Changes to an antibody Fv against MKRN2OS

The target was human MKRN2 opposite strand protein (MKRN2OS): MHCAEAGKALIKFNHCEKYIYSFSVPQCCPLCQQDLGSRKLEDAPVSIANPFTNGHQEKCSFLLRPTQGTFLREYDGRSDLHVGITNTNGVVYNYSAHGVQRDGEGWEESISIPLLQPNMYGMMEQWDKYLEDFSTSGAWLPHRYEDNHHNCYSYALTFINCVLMAEGRQQLDKGEFTEKYVVPRTRLASKFITLYRAIREHGFYVTDCPQQQAQPPEGGGLC

The starting Fv, numbered sequentially along each chain, was: VH: QVQLVQSGAEVKKPGATVKISCKVSGYTFTDYYMHWVQQAPGKGLEWMGYINPNSGYTRYDPKFQGRVTITADTSTDTAYMELSSLRSEDTAVYYCARGGSYDWYEGDNAFDYWGQGTLVTVSS VL: DIVMTQSPDSLAVSLGERATINCKSSQSVLYSSNNKNYLAWYQQKPGQPPKLLIYWASTRESGVPDRFSGSGSGTDFTLTISSLQAEDVAVYYCQQYYDYWTFGQGTKLEQL

Predicted starting complex, target first:
């Protein structure tokens, strides 16, 4: 993989009655070979947001990454994901069979869920102390690690619930947190990975355009 | 149908204490924060504090800290606001208002249902 | 401490005309992670509790007529009544719920 392709947004444009996905607008349409100079596209290309971020630039956030490798290049959609919590400096606290690690690197391609909501910003001043105190307790020693009930995910969710309790908020159920906040993001990431790899391998990806709609005015004429 | 029904108007002397009730029906009491709001005659709205009825956790505006106590009785689905050391400037209508249930992604919400208000008059 | 300032303090509008009420916060009430403005509008008629009209700056509460709309983002917000009805004579309050809960001072809307 060339470094110039990593971290770039994808684009979608309409030509030849198809949606065409690529890293940039190509010189020629890959389907019909017509020159695509900027004036030849009827509709402006649409940017497809990258669901991955550099986790070390995220404060007070829940992060997901593949246990091995990276999402875009190596993740197979079935292998385990690893999770962690960032402090205010982008250091990722994560629990494994080796105990709690404090990573300054390795989370540069992560899914991020911000943990500080409105009316919780006073917590930022105490976040690093709470996270460190939580992490040094005897509950998170290496020998206590267990794949099903005492793992990286339970470590992160238990910390989140400690913060919520300190703020007088309702506790998160594991199933609810997973279904409402984790699964939707991993589904989007899976779709993006599919597009990214197809474009990397073939230069573009094509889907049928159900019909070429002249951008209905709903989007532009709100109210 | 969601209803918040407050106790009746009260007349108090300076230095006294008032306790106003807010009984709810039509929803699960412990799923939503209960807020209290003061409105002095001819004046705007001022937030006083809230309770999480599930945990009993409270938070107060510093203006009222030390004089206000908010409680909840989950066996009767009733919230209470007690204001002590009453002054003439505490003469106001007091409202209970239902706040948002916690949603991790969205956080707090606006006040969608209000009690009818309780006039407290503090006079010498 | 987020201060909410409304303008004007009062206005008079003829029936069927447009009414516009502005609200400015001393700090942004936009939460970038969900892209929502934690801003609400309430209507209060004499002797009644406030009634929620708009939340998240532009979302109309159920049962509120289509003539009420909210707009704006960050620090500057507007409540618009597109065609004033007689029953719209009231005091209107904006409220932020991003950091604590603070209300604007209110805007009295009268029939001209």
């Amino acid at each position: 993989m060339h470094c110039a392709e990593a971290g770039k947004a994808l684009i979608k444009f309409n030509h030849c009655e198809k949606y065409i996905y690529s890293f940039s607008v190509p010189q020629c349409c890959p389907l019909c070979q017509q020159d695509l100079g900027s004036r030849k596209l009827e509709d402006a290309p649409v940017s497809i947001a990258n669901p991955f971020t550099n986790g070390h630039q995220e404060k007070c956030s829940f992060l997901l990454r593949p246990t091995q490798g990276t999402f875009l290049r190596e993740y197979d959609g079935r292998s385990d994901l690893h999770v962690g919590i960032t402090n205010t400096n982008g250091v990722v606290y994560n629990y494994s069979a080796h105990g709690v690690q404090r990573d300054g690197e390795g989370w540069e391609e992560s899914i991020s869920i911000p943990l500080l909501q409105p009316n919780m910003y006073g917590m930022m001043e105490q976040w690093d102390k709470y996270l460190e105190d939580f992490s040094t307790s005897g509950a998170w020693l290496p020998h206590r690690y267990e794949d099903n009930h005492h793992n990286c995910y339970s470590y992160a969710l238990t910390f989140i619930n400690c913060v919520l309790m300190a703020e007088g908020r309702q506790q998160l159920d594991k199933g609810e947190f997973t279904e409402k906040y984790v699964v939707p993001r991993t589904r989007l990431a899976s779709k993006f990975i599919t597009l990214y790899r197809a474009i990397r391998e073939h230069g573009f990806y094509v889907t049928d355009c159900p019909q070429q709609q002249a951008q209905p005015p709903e989007g532009g004429g709100l109210c | 149908q969601v209803q918040l029904v407050q106790s009746g108007a009260e007349v108090k002397k300076p230095g006294a204490t008032v306790k106003i009730s807010c009984k709810v029906s039509g929803y699960t009491f412990t799923d939503y924060y209960m807020h209290w709001v003061q409105q002095a005659p001819g004046k705007g709205l001022e937030w006083m504090g809230y309770i999480n009825p599930n945990s009993g956790y409270t938070r107060y505006d510093p203006k009222f800290q030390g004089r206000v106590t908010i409680t909840a009785d989950t066996s009767t689905d009733t919230a209470y606001m007690e204001l002590s050391s009453l002054r003439s400037e505490d003469t106001a209508v007091y409202y209970c208002a239902r706040g948002g249930s916690y949603d991790w992604y969205e956080g707090d919400n606006a006040f969608d249902y209000w009690g009818q208000g309780t006039l407290v008059t503090v006079s010498s | 401490d987020i201060v909410m300032t409304q303008s004007p303090d009062s206005l008079a509008v003829s029936l069927g005309e447009r009414a516009t009420i502005n609200c400015k916060s001393s700090q942004s009430v936009l939460y970038s992670s969900n892209n929502k403005n934690y801003l609400a509008w309430y209507q209060q008629k004499p002797g009644q509790p406030p009634k929620l009209l708009i939340y998240w700056a532009s979302t109309r509460e159920s049962g509120v007529p289509d003539r009420f709309s909210g707009s704006g983002s960050g620090t500057d917000f507007t409540l618009t009544i597109s065609s004033l009805q007689a029953e719209d004579v009231a005091v209107y309050y904006c409220q932020q719920y991003y950091d604590y809960w603070t209300f604007g001072q209110g805007t009295k809307l009268e029939q001209l």

All structures and binding outcomes here were computed, not measured.

The first variant was light-chain S33D, at a CDR-L1 serine that only grazed target Pro114. As far as predicted binding went, the change was neutral, and it was not kept. The aspartate packed against Pro114 and formed a salt bridge with target Arg185, but heavy-chain Asp108 lost its bridge to target Arg169, perhaps cancelling the gain.

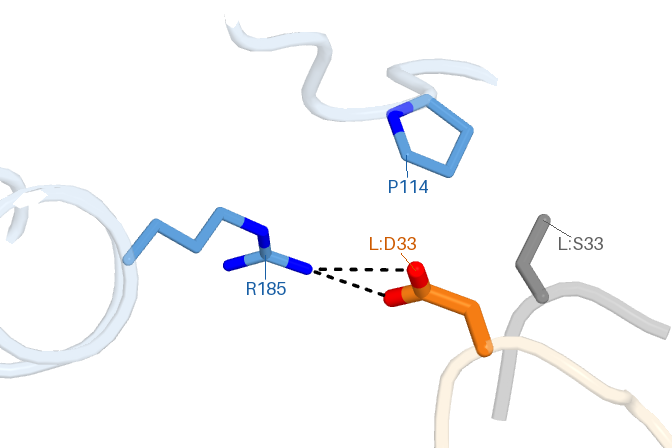
Light-chain S33D beside target Pro114 and Arg185, with the old side chain gray, the new one orange and target residues blue. Each close-up shows one of several predicted models, with close polar atoms joined by dashes; the text goes by what most predictions agree on, which may be fewer bonds.

Heavy-chain R59K/D108Y replaced a CDR-H2 arginine paired with target Glu167 and a CDR-H3 aspartate that bridged to target Arg169 and hydrogen-bonded to Asn119. The pair seemed to diminish predicted affinity sharply and was dropped. No reliable pose emerged, though removing the negative charge facing Arg169 was a plausible cost.

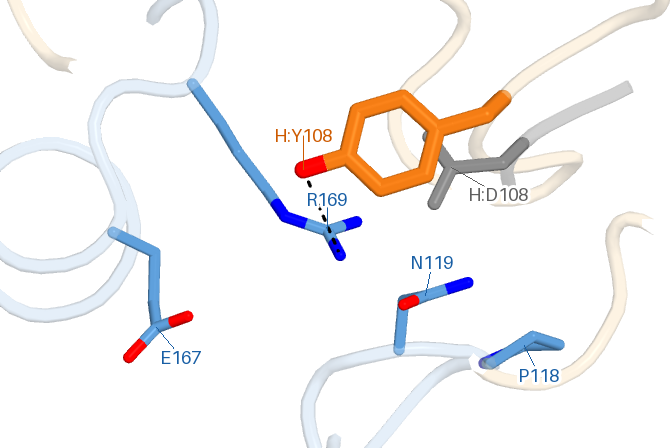
Heavy-chain D108Y with target Pro118, Asn119, Glu167 and Arg169.

Heavy-chain R59K/S101Y/Y102F altered the same arginine plus CDR-H3 Ser101, which had no consistent contact, and Tyr102, which rested on target Gln170. Computed affinity fell steeply, so the baseline stood. The complex could not be placed with confidence, and no single change could be blamed.

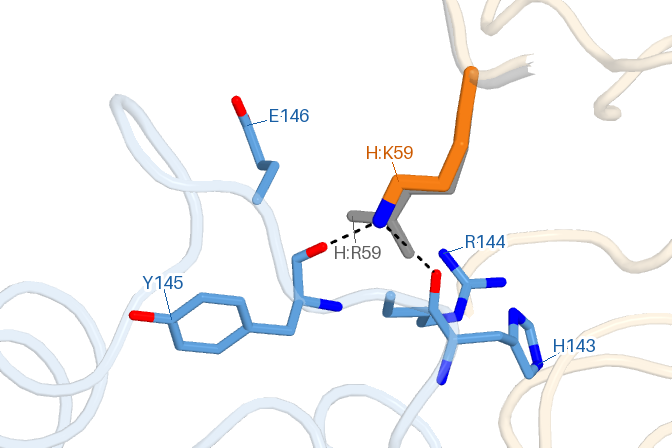
Heavy-chain R59K, with the old binder laid onto the new pose, near target His143, Arg144, Tyr145 and Glu146.

Heavy-chain R59K/S101T/Y102L replaced those same three residues, with their contacts to target Glu167 and Gln170. The modelled interface became stronger, and this became the baseline. Lys59 hydrogen-bonded to the backbone of target Asn119, Leu102 made a backbone-to-backbone bond with Gln170, and Thr101 had no steady partner. Heavy-chain Tyr33 and Trp104 also gained bonds to the target backbone at Gly168 and Leu115, respectively. The loops may have seated better, though the credit belonged to the combination.

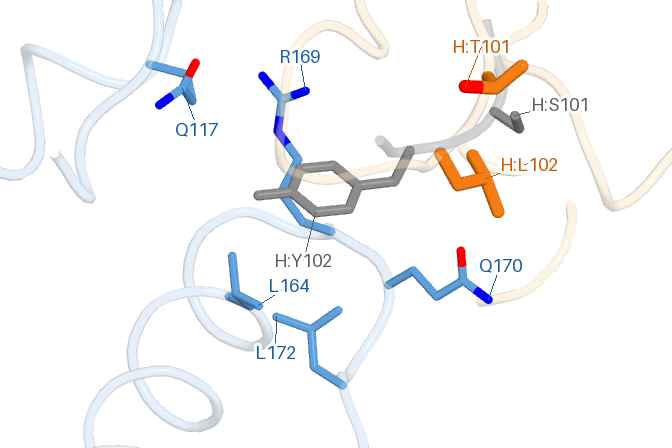
Heavy-chain S101T/Y102L with target Gln117, Leu164, Arg169, Gln170 and Leu172.

Next came heavy-chain L102Y/G107A with light-chain S33D. Leu102 had held the backbone of target Gln170, Gly107 had no regular contact, and Ser33 brushed target Pro114. For predicted binding, the set was highly detrimental and was discarded. There was no trustworthy pose to inspect, but glycine permits backbone shapes that alanine resists, so CDR-H3 may have been distorted.

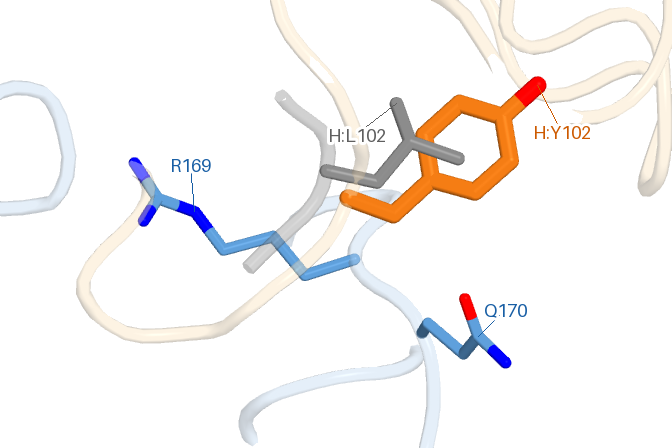
Heavy-chain L102Y with target Arg169 and Gln170.

Heavy-chain L102Y/W104F/Y105W changed Leu102 again, along with two aromatics. Trp104 had sat among target Leu115, Gln117, Met120, Leu164, Leu172, Phe177 and Tyr181, while Tyr105 lay against Gln117 and Tyr181. The changes seemed to lower predicted affinity and were not kept. Tyr102 packed against target Gln170 and Trp105 reached target Ile113, but Phe104 lacked the contacts with Met120, Phe177 and Tyr181 and the bond to Leu115. Probably the smaller ring, with no indole NH to donate, fitted this largely hydrophobic pocket less well.

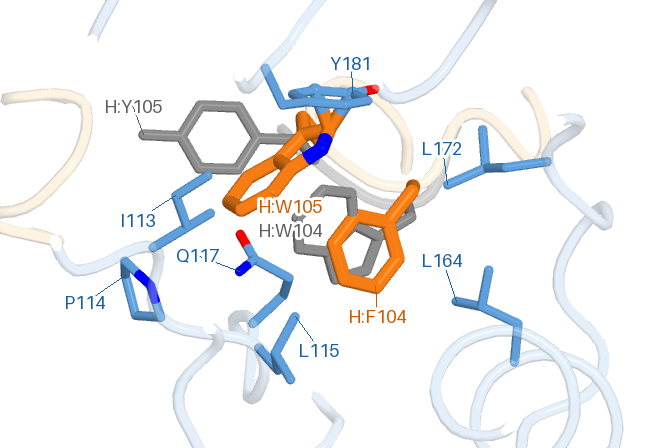
Heavy-chain W104F/Y105W with target Ile113, Pro114, Leu115, Gln117, Leu164, Leu172 and Tyr181.

Heavy-chain S55T/L102Y was then combined with light-chain S33D. Ser55 in CDR-H2 had no steady contact, while Leu102 bonded to target Gln170 and Ser33 skimmed target Pro114. Computed affinity rose slightly, and all three changes entered the baseline. Tyr102 packed against Gln170, Asp33 bridged to target Arg185, and heavy-chain Asp103 gained a bridge to target Lys180. Charge pairing may have helped, although S33D alone had been neutral. Since L102Y and S33D were tolerated here, G107A became the likeliest cause of the earlier collapse.

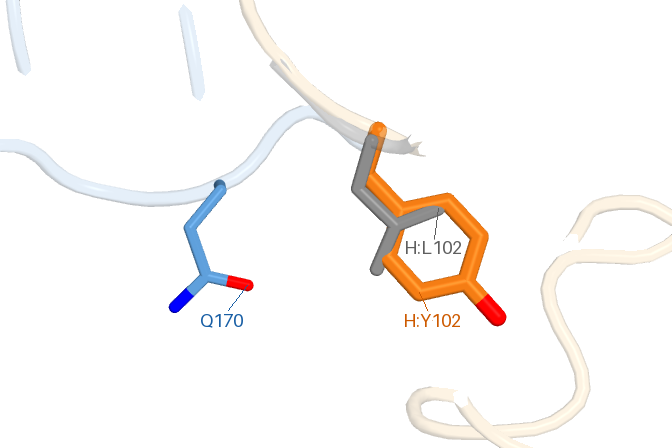
Heavy-chain L102Y with target Gln170.

Light-chain W101S replaced a CDR-L3 tryptophan lying against target Asn119. The modelled interface became weaker, so tryptophan stayed. Serine made no lasting contact, and heavy-chain Tyr33, Lys59 and Asp103 each lost a polar interaction. The large ring may therefore have helped position the heavy chain as well.

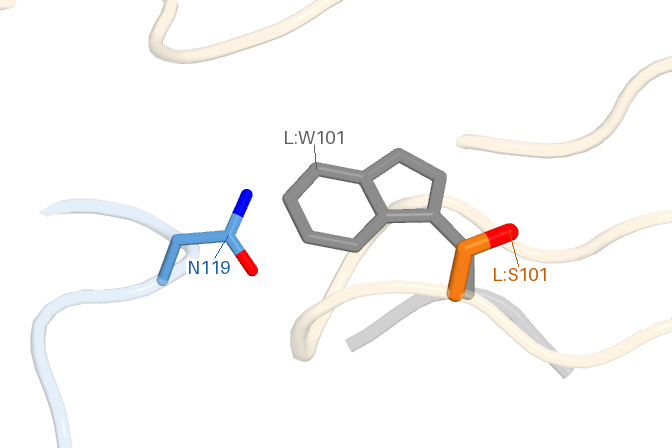
Light-chain W101S with target Asn119.

Light-chain Y31I/Y38L exchanged two CDR-L1 tyrosines that packed against target Pro118, with Tyr31 also hydrogen-bonding to target Gln117. In terms of predicted binding, this was severely detrimental, and both tyrosines were retained. No dependable pose resulted. Aromatic rings stack well on proline, and the aliphatic replacements presumably lost that fit along with the hydroxyl bond.

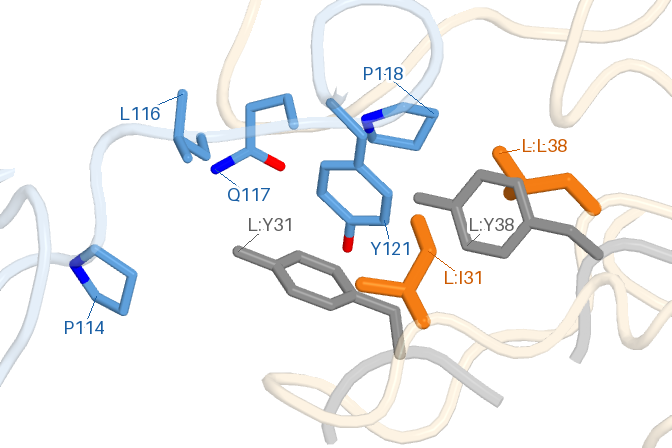
Light-chain Y31I/Y38L with target Pro114, Leu116, Gln117, Pro118 and Tyr121.

Heavy-chain T55K/D103E came with light-chain S32E. Of the old residues, only Asp103 had steady contacts, bridging to target Lys180 and hydrogen-bonding to Tyr181. The variant seemed to leave predicted affinity intact and was not adopted. Lys55 grazed target Gln171, Glu103 only brushed target Arg169, Gln170 and Lys180, and Glu32 found no partner. The aspartate's bonds were apparently dispensable, unless the other changes compensated.

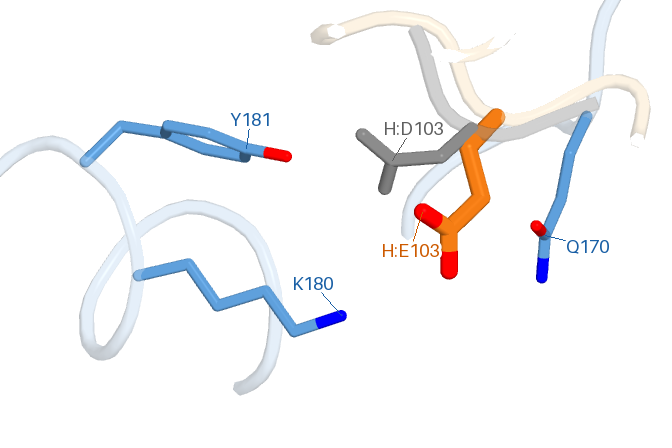
Heavy-chain D103E with target Gln170, Lys180 and Tyr181.

Light-chain S32E/Y100R changed the same noncontacting serine and CDR-L3 Tyr100, whose backbone bonded to target Asn119. Computed affinity rose, making this the baseline. Arg100 kept the backbone bond, Glu32 had no steady contact, and heavy-chain Asp103 lost its bond to target Tyr181. The contacts did not explain the gain.

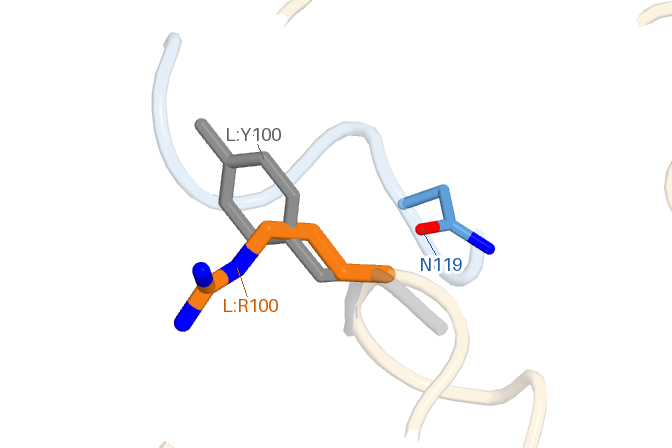
Light-chain Y100R with target Asn119.

Heavy-chain W104V/Y105L with light-chain Y31V replaced the pocket tryptophan, its neighbor on target Gln117 and Tyr181, and the tyrosine on target Gln117 and Pro118. The predicted interface became far weaker, and the baseline was unchanged. No credible pose was found. Three smaller aliphatic side chains probably gave up too much packing, though their individual costs could not be separated.

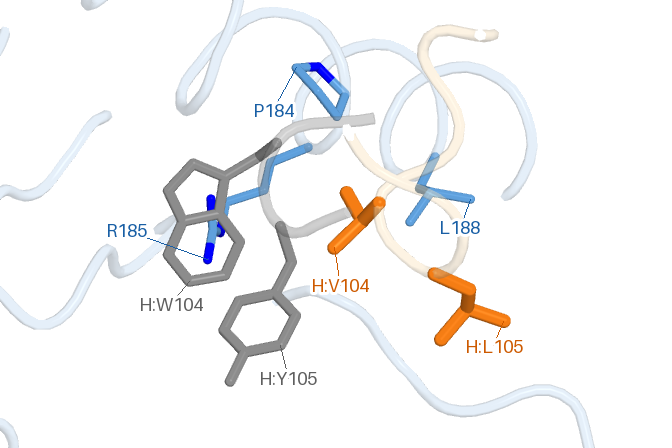
Heavy-chain W104V/Y105L, with the old binder laid onto the new pose, near target Pro184, Arg185 and Leu188.

Light-chain D33L swapped the aspartate that touched target Pro114 and paired with Arg185. For modelled binding it was strongly detrimental, so aspartate stayed. Leucine made only glancing contact with target Pro114, Gln117 and Arg185, and heavy-chain Tyr57 lost its packing on target Glu167 and Gly168. Since serine had earlier done about as well as aspartate, a greasy side chain at this polar spot may have mattered more than the missing salt bridge.

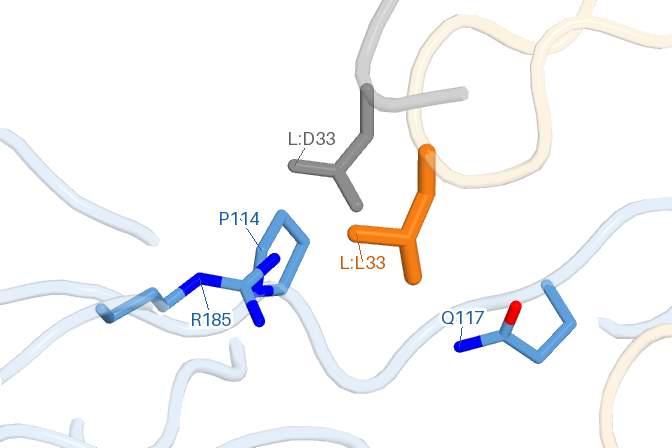
Light-chain D33L with target Pro114, Gln117 and Arg185.

Heavy-chain T55S/T101S restored two starting serines where neither threonine consistently touched the target. The reversion seemed to diminish predicted affinity, and the threonines were kept. The serines made no steady contacts either, but heavy-chain Tyr102 lost its packing against target Arg169 and Gln170. At least one branched threonine may have helped hold its loop in shape.

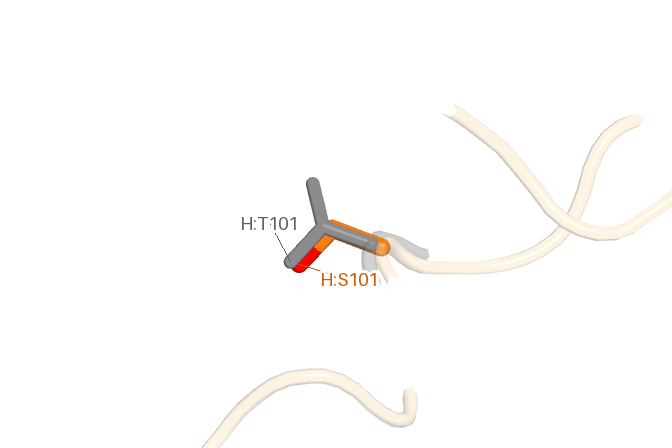
Heavy-chain T101S, with no target residue near enough to be drawn.

The best design overall carried heavy-chain S55T/R59K/S101T and light-chain S32E/S33D/Y100R: VH: QVQLVQSGAEVKKPGATVKISCKVSGYTFTDYYMHWVQQAPGKGLEWMGYINPNTGYTKYDPKFQGRVTITADTSTDTAYMELSSLRSEDTAVYYCARGGTYDWYEGDNAFDYWGQGTLVTVSS VL: DIVMTQSPDSLAVSLGERATINCKSSQSVLYEDNNKNYLAWYQQKPGQPPKLLIYWASTRESGVPDRFSGSGSGTDFTLTISSLQAEDVAVYYCQQYYDRWTFGQGTKLEQL

It was predicted to bind far better than the start, with moderate confidence in the modelled interface.

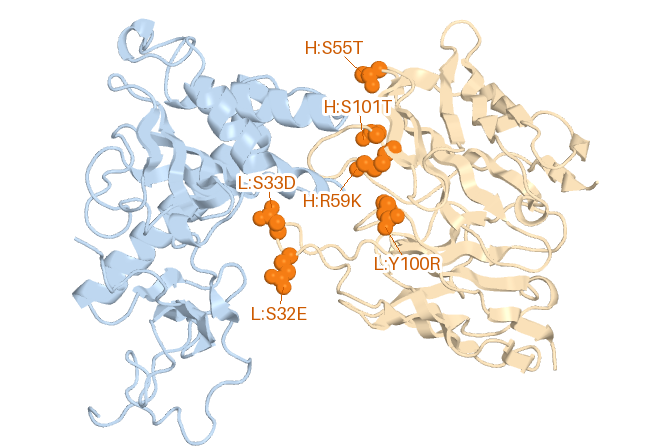
The whole final complex, with the target pale blue, the binder pale orange and side chains that differ from the start as orange spheres.

Taken together, the predictions favored an aromatic core: tryptophan at heavy-chain 104 in the target's hydrophobic pocket, tyrosine beside it at 105, and light-chain Tyr31, Tyr38 and Tyr98 around target Pro118. Target Asn119 was held by the CDR-L3 backbone and bulky light-chain Trp101. Around that core, the favored design matched charges, with light-chain Asp33 facing target Arg185, heavy-chain Asp108 facing Arg169, and heavy-chain Lys59 facing Glu167 in the final model. The predictions also preferred the heavy-chain Thr55/Thr101 and light-chain Glu32/Arg100 pairs, for less clear reasons. They argued against shrinking the core aromatics, putting leucine at light-chain 33 and, less certainly, replacing heavy-chain Gly107 or Asp108.